Student: Which surface of the target does this binder cover? The target is a DUF6036 domain-containing protein from Lachnospiraceae, possibly just one domain of it.

Target: MGHSVDDEYLNRENIEEYLDALANQIKEQRIGNHRILIVGGAAMALKYADGRSTVDVDICFREQNNLYKCCQQVSLQFNLPDDWINADVMHSDSFSYALFENAKLYKTFKNVLEVYIVDDLDLYCMKLVSFMPKDVQDTEALAASLKANGISAKDVHDNFIRLYGDEYYLLNDDRKIRFMELQFK

Starting minibinder: MRRRRRRRRRRRNFRRRRRRLREEVREVFRRRGGKWSEEELDALLDLAEDFTDEELEEFLKLFQ

Predicted structure:
């Protein structure tokens, strides 16, 4: 499902505002503590203070909890699309349960919602798998940051294996592998 | 004959448009201070062959 940059209404500030409201709903509806992992464009918006935007908040989770009603209340409160936050990414080729291994705590809202953000190297790998126009733009920033921190092309290859197993080349054809290797030279 | 000329014209126009878009992408990236080598741009553009025309236009907008 594609989206246009012109529809990107979410930024760092309002993502935090809406997550805070979500935490309030979790408390009010008494559904217990929740932990979510933010990936995708929302992760980019939270990582970079350069005015990035996105169309939704992509999340992953380990435990089956029902946030749906709470998310709906936030949608009603702020007049957001029903899918302003969603876990559709968990059904995509870029998802792996290994993403949780290196997730970093971003912020805890109201002591009930722990929000983690995906590791930079994992996010790079996810973006290479998906490789839409926006993802390519994001790989530029991620690769620059990763290289500045000493990450090599070999490290990226090893991380693809960690996330997707030896068959990661089915997700990334030879052209994508070549592109990644050039980005990390 | 007219049908063959029209088909060749459409294919030539499609390739010409794609060539222009590829050159536009290169120009945009060069203006960004040379962050991407010509080899990286070529690799990227090879992958972008799978983009629709709409995706390629969106790609250009993202890098302006």
């Amino acid at each position: 499902m594609g989206h246009s940059v012109d529809d990107e209404y979410l930024n760092r500030e309002n993502i935090e505002e809406y997550l805070d409201a979500l935490a309030n709903q979790i408390k009010e509806q008494r559904i217990g503590n929740h932990r979510i992992l933010i990936v995708g464009g929302a992760a980019m918006a939270l990582k970079y203070a350069d005015g990035r935007s996105t169309v939704d908040v992509d999340i992953c989770f380990r435990e089956q909890n029902n946030l749906y009603k709470c998310c709906q209340q936030v949608s009603l409160q702020f007049n957001l699309p029903d899918d302003w936050i969603n876990a559709d990414v968990m059904h995509s080729d870029s998802f792996s349960y290994a993403l949780f291994e290196n997730a970093k705590l971003y912020k805890t809202f109201k002591n009930v919602l722990e929000v983690y953000i995906v590791d930079d190297l994992d996010l790079y790998c996810m973006k290479l798998v998906s490789f839409m126009p926006k993802d390519v733009q994001d790989t530029e920033a991620l690769a620059a940051s990763l290289k500045a921190n000493g990450i090599s092309a070999k490290d990226v290859h090893d991380n693809f294996i960690r996330l997707y197993g030896d068959e990661y080349y089915l997700l990334n054809d030879d052209r994508k592998i070549r592109f990644m290797e050039l980005q990390f030279k | 004959m007219r049908r063959r000329r029209r088909r060749r014209r459409r294919r030539r126009n499609f390739r010409r448009r794609r060539r222009r878009l590829r050159e536009e992408v290169r120009e945009v990236f060069r203006r960004r201070g040379g962050k991407w080598s010509e080899e990286e741009l070529d690799a990227l553009l090879d992958l972008a062959e799978d983009f629709t025309d709409e995706e390629l236009e969106e790609f250009l907008k993202l890098f302006q």

Tutor: The binder's second and third helices cover a hydrophobic patch formed by the target's Phe131, Pro133, Val136, Phe179 and Leu182. Charged target residues, including Glu140, Arg175, Arg178 and Lys185, line the rim. All structures and binding effects here are computed, and none is measured.

Student: In the first round, binder Phe51 sits in a loop against target Phe131 and Pro133. Does F51W strengthen the binder's hold?

Tutor: Yes, it is predicted to strengthen binding, and it becomes the running best. Tryptophan keeps those contacts, reaches target Met132 and Val136, and hydrogen-bonds to the backbone of Phe131. Its larger ring, which carries an NH donor, probably fills this spot better.

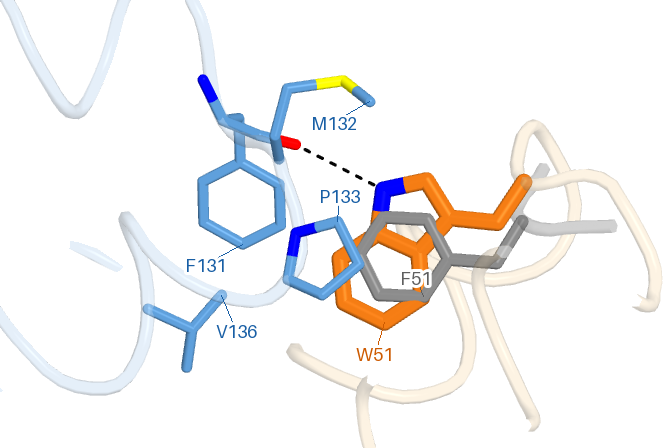
F51W beside target Phe131, Met132, Pro133 and Val136, with the old side chain gray, the new one orange and target residues blue. Throughout, dashed lines are the polar contacts of just the one model drawn; the text follows the consensus of the predictions, so the two can differ.

Student: In the binder's second helix, Glu40 touches target Leu182, Ala43 touches Phe179, and Leu47 lies against Phe131, Arg175, Lys176 and Phe179. Does E40K/A43Q/L47W make it stickier?

Tutor: No, it is predicted to be far less sticky, with no reliable docked arrangement. Larger side chains at 43 and 47 may crowd the patch, but no single substitution can be blamed.

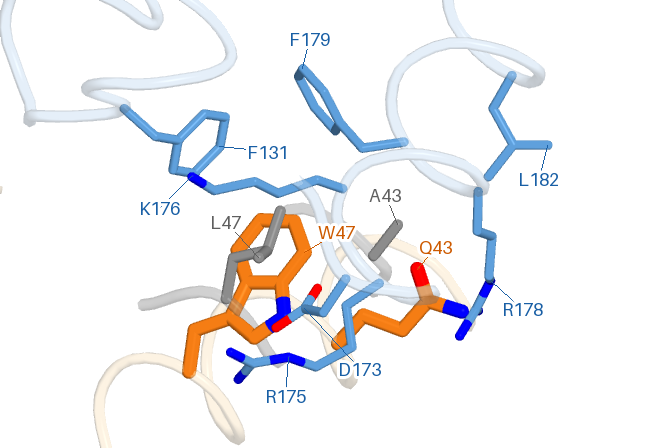
L47W and A43Q, overlaid on the earlier pose, near target Phe131, Arg175, Phe179 and Leu182.

Student: Binder Arg3, in the first helix, has no lasting target contact. Does R3K improve complementarity?

Tutor: No, predicted binding is essentially unchanged, so Arg3 stays. Lysine keeps the charge and also stays clear of the target. Elsewhere, binder Ala43 picks up target Arg178, to no evident benefit.

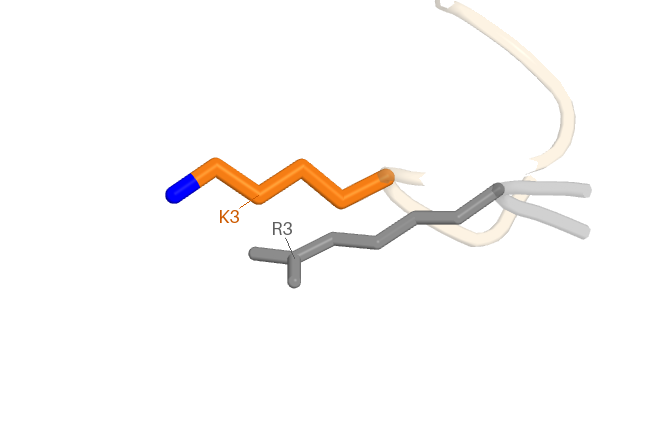
R3K, with no target residue close enough to draw.

Student: Binder Leu47 sits between target Phe131 and Phe179. In the third helix, Glu55 touches target Met132 and Pro133, and Glu58 touches Pro133. Can L47R/E55L/E58G out-bind the running best?

Tutor: No, it falls far short in the prediction and finds no dependable pose. Arginine would bring positive charge into a greasy site beside target Arg175 and Lys176, and glycine could loosen the helix. Neither explanation is isolated.

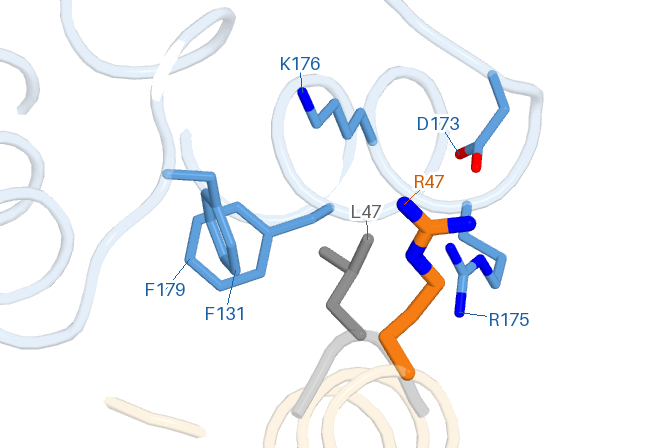
L47R, overlaid on the earlier pose, near target Phe131, Arg175, Lys176 and Phe179.

Student: Binder Leu62, in the third helix, rests on target Val5, Pro133 and Lys134. Does L62K strengthen binding?

Tutor: No, predicted binding stays roughly where it was, and leucine is retained. Lysine trades that packing for a salt bridge to target Glu8, while binder Glu58 loses Pro133. The gain and losses may cancel.

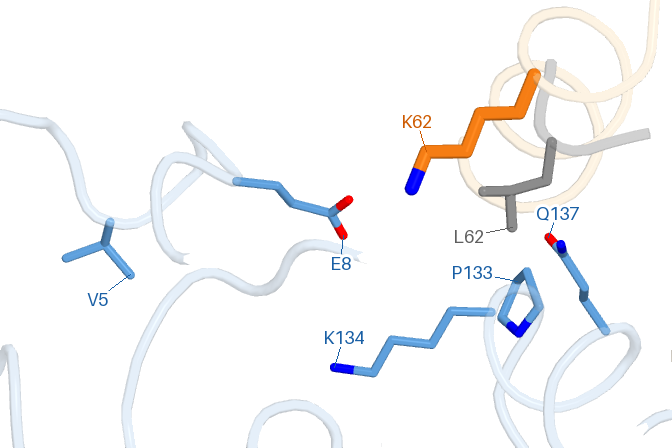
L62K near target Val5, Glu8, Pro133 and Lys134.

Student: Binder Asp50 pairs with target Arg175 but lies near the like-charged Asp173. In the third helix, Phe59 covers target Pro133 and Val136, and Lys61 grazes Ser4. Is D50E/F59W/K61E stickier?

Tutor: No, far less sticky by prediction, and its placement is uncertain. Tryptophan might be too bulky at 59, though the longer acid at 50 or the charge reversal at 61 could also matter.

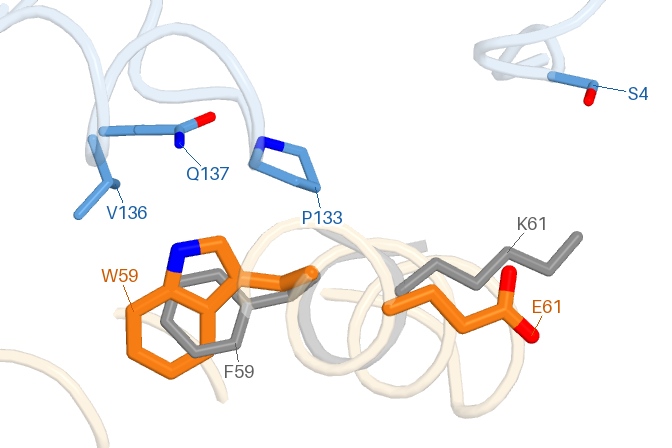
F59W and K61E near target Ser4, Pro133, Val136 and Gln137.

Student: Binder Trp51 spans target Phe131, Met132, Pro133 and Val136 and makes that backbone hydrogen bond. Does W51K improve complementarity?

Tutor: No, predicted binding worsens sharply, and no convincing complex forms. This substitution stands alone, so position 51 looks like an anchor. A flexible, charged chain presumably cannot replace a broad ring on this nonpolar surface.

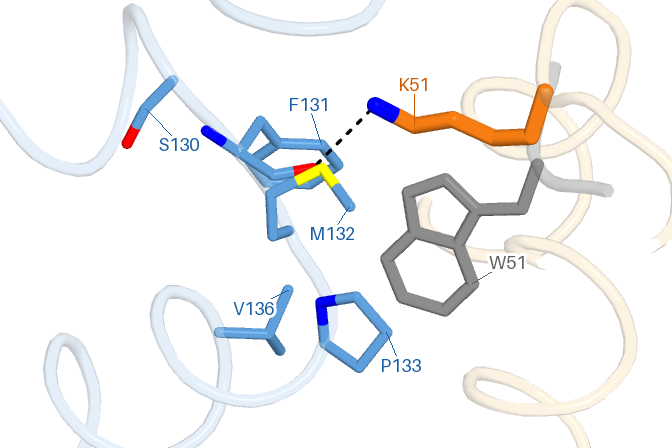
W51K near target Phe131, Met132, Pro133 and Val136.

Student: Binder Glu39, in the second helix, touches target Leu182 and forms a salt bridge with Lys185. Can E39S out-bind the running best?

Tutor: No, it is predicted to fall short. Serine still touches Leu182 but loses the salt bridge, which suggests that the charge pair is useful.

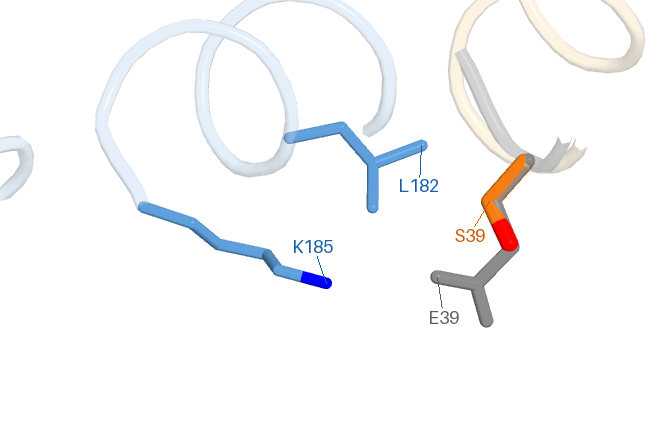
E39S beside target Leu182 and Lys185.

Student: Binder Phe63, near the end of the third helix, lies on target Val136 and Gln137. Does F63A strengthen the hold?

Tutor: Yes, the computed hold is stronger, and F63A joins F51W in the running best. Alanine only brushes Gln137, so the contacts don't explain the gain. Perhaps the ring was awkward to accommodate.

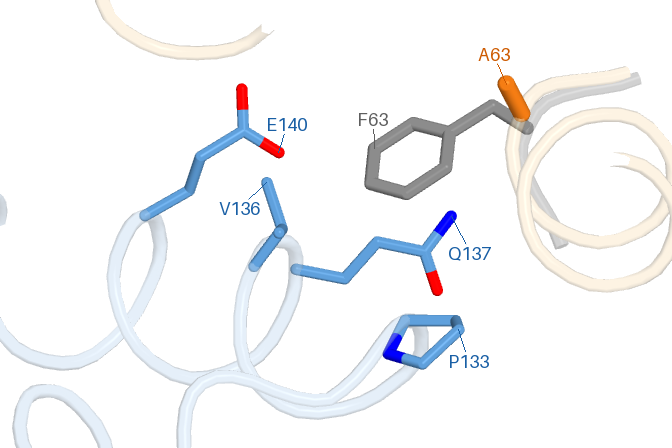
F63A near target Val136 and Gln137.

Student: Binder Arg31, in the first helix, makes no steady target contact. Glu40 touches target Leu182, and Leu47 meets Phe131, Arg175, Lys176 and Phe179. Does R31A/E40V/L47I make it stickier?

Tutor: No, it is modelled as less sticky. Ala31 stays off the target, Val40 adds target Phe179, and Ile47 keeps leucine's partners, so the contacts show no obvious fault. Valine and isoleucine branch near the backbone and suit helices less well than leucine, which might contribute.

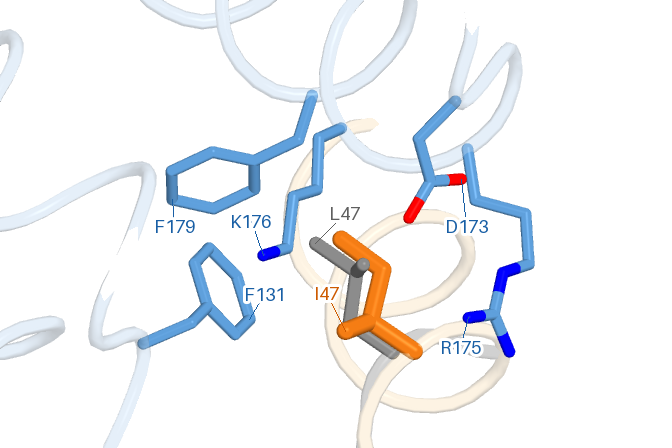
L47I near target Phe131, Arg175, Lys176 and Phe179.

Student: Binder Glu40 therefore still rests on target Leu182. Does E40L improve complementarity?

Tutor: Yes, predicted binding improves, and the running best takes it on. Leucine touches both Phe179 and Leu182, probably suiting these nonpolar target residues better than an acid does. Valine reached them too, but came with other substitutions. The gain survives binder Trp36 losing its contacts with target Val136 and Glu140, including a hydrogen bond.

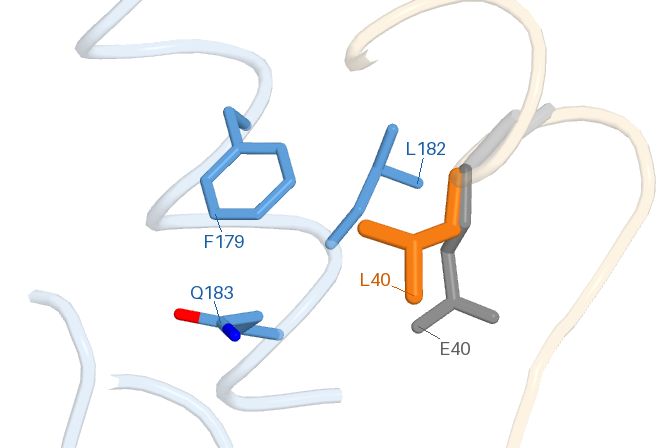
E40L beside target Phe179, Leu182 and Gln183.

Student: Binder Arg32, in the first helix, forms a salt bridge with target Glu140. Lys35, in the following loop, sits near the target's like-charged Lys147, and Phe59 covers Pro133 and Val136. Can R32Q/K35A/F59L out-bind the running best?

Tutor: Yes, it is predicted to, and all three carry forward. Gln32 gives up the bridge and skims target Gln137, Ala35 settles against Glu140, and Leu59 keeps both partners. Binder Phe29 gains Gln137, and Trp36 returns to Val136 and Glu140. Less repulsion or a closer fit could explain it, but the credit belongs to the group.

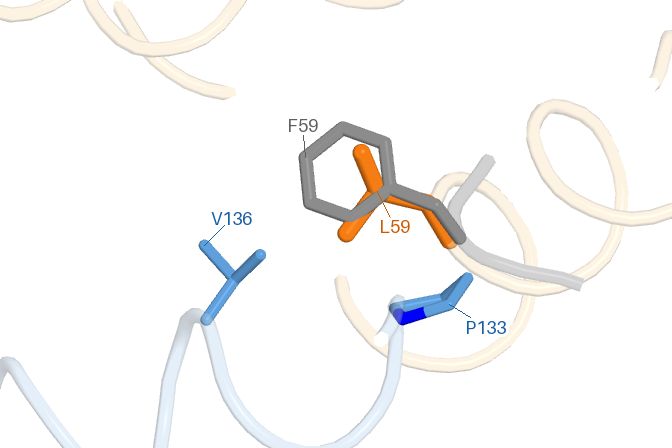
F59L against target Pro133 and Val136.

Student: Binder Ala43 touches target Arg178 and Phe179, Glu58 grazes Val5 and Pro133, and Ala63 grazes Gln137. Does A43V/E58F/A63L strengthen binding?

Tutor: No, predicted binding gets weaker. Val43 adds target Leu182, Phe58 spreads over His3, Ser4, Val5 and Pro133, and Leu63 presses on Gln137. However, binder Phe29 loses Val136 and Gln137, and Ala35 loses Glu140. The added bulk may push other parts of the binder away.

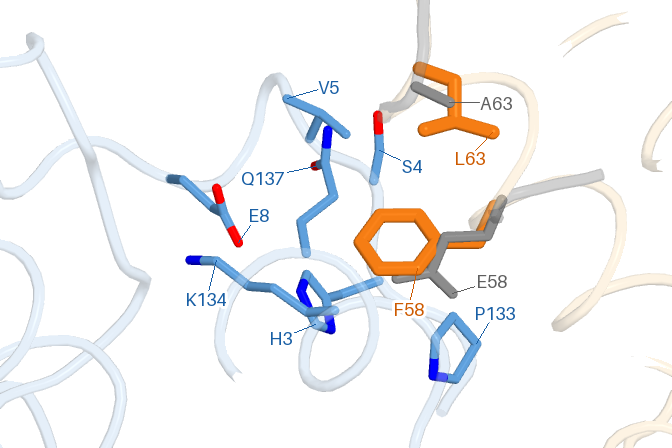
E58F and A63L near target His3, Ser4, Val5, Pro133 and Gln137.

Student: Binder Leu47 still meets target Phe131, Arg175, Lys176 and Phe179. Is L47I alone stickier?

Tutor: No, it is predicted to be about equally sticky, and leucine stays. Isoleucine keeps the same partners, while binder Trp36 gains a hydrogen bond to target Glu140 and Phe29 loses Gln137. Either side chain seems to fit, which points the earlier R31A/E40V/L47I setback toward the other substitutions or their combination.

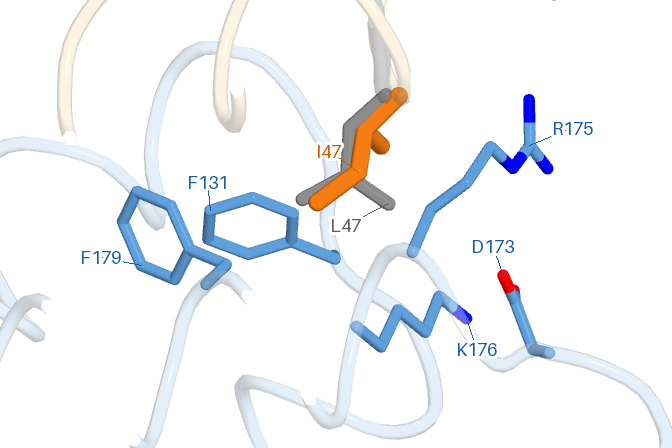
L47I among target Phe131, Arg175, Lys176 and Phe179.

Student: Binder Arg4, in the first helix, has no regular target partner. Does R4Y improve complementarity?

Tutor: No, computed binding is about the same, so Arg4 remains. Tyrosine finds no partner either, probably because this end of the helix is too far from the target.

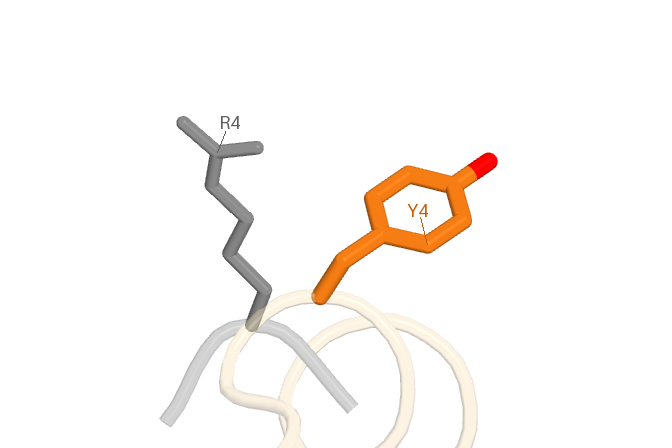
R4Y, with no target residue near enough to show.

Student: Binder Ala35 lies against target Glu140. Can A35S out-bind the running best?

Tutor: No, the prediction is a tie, and alanine stays. Both Ser35 and binder Trp36 hydrogen-bond to Glu140, but such bonds may only replace ones made with water.

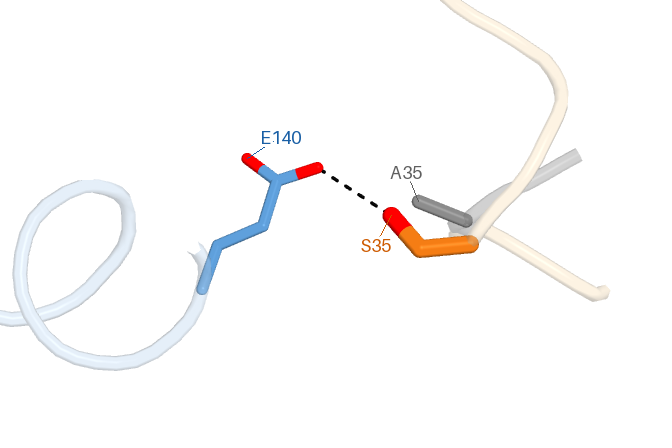
A35S beside target Glu140.

Student: Which design comes out best overall?

Tutor: The one carrying R32Q/K35A/E40L/F51W/F59L/F63A. It has a confidently modelled interface and is predicted to bind far better than the start.

Its sequence: MRRRRRRRRRRRNFRRRRRRLREEVREVFRRQGGAWSEELLDALLDLAEDWTDEELEELLKLAQ

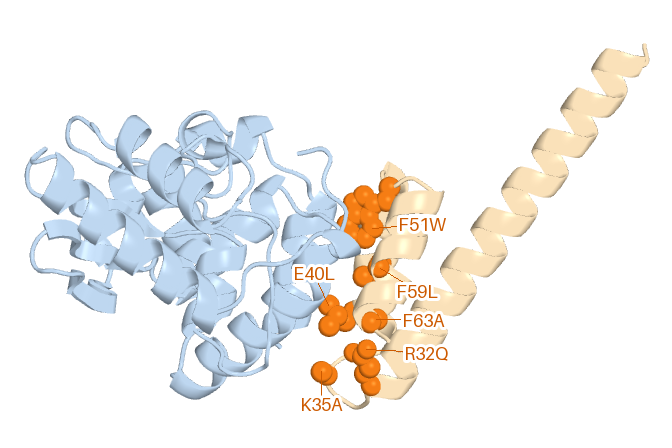
The whole final complex, with the target pale blue, the binder pale orange and side chains that differ from the start as orange spheres.

Student: So what does this target want from a binder?

Tutor: The predictions favor well-fitted hydrophobic side chains at the center. That means tryptophan at binder position 51 over target Phe131 through Val136, leucine at 40 against Phe179 and Leu182, and leucine or isoleucine at 47 between Phe131 and Phe179. Binder Trp36, Leu44 and Leu59 complete that surface, though none was varied alone.

At the rim, they favor an acid at binder position 39 for target Lys185. Binder Asp46 and Asp50 also pair with target Arg178 and Arg175, but their separate worth is untested. Position 63 does better with alanine than phenylalanine, and 35 accepts alanine or serine.

The predictions argue against lysine at 51 and, less surely because those substitutions came in groups, against added bulk at 43, 47 and 59 or charge at 47. Extra contacts or hydrogen bonds alone do not reliably improve predicted binding.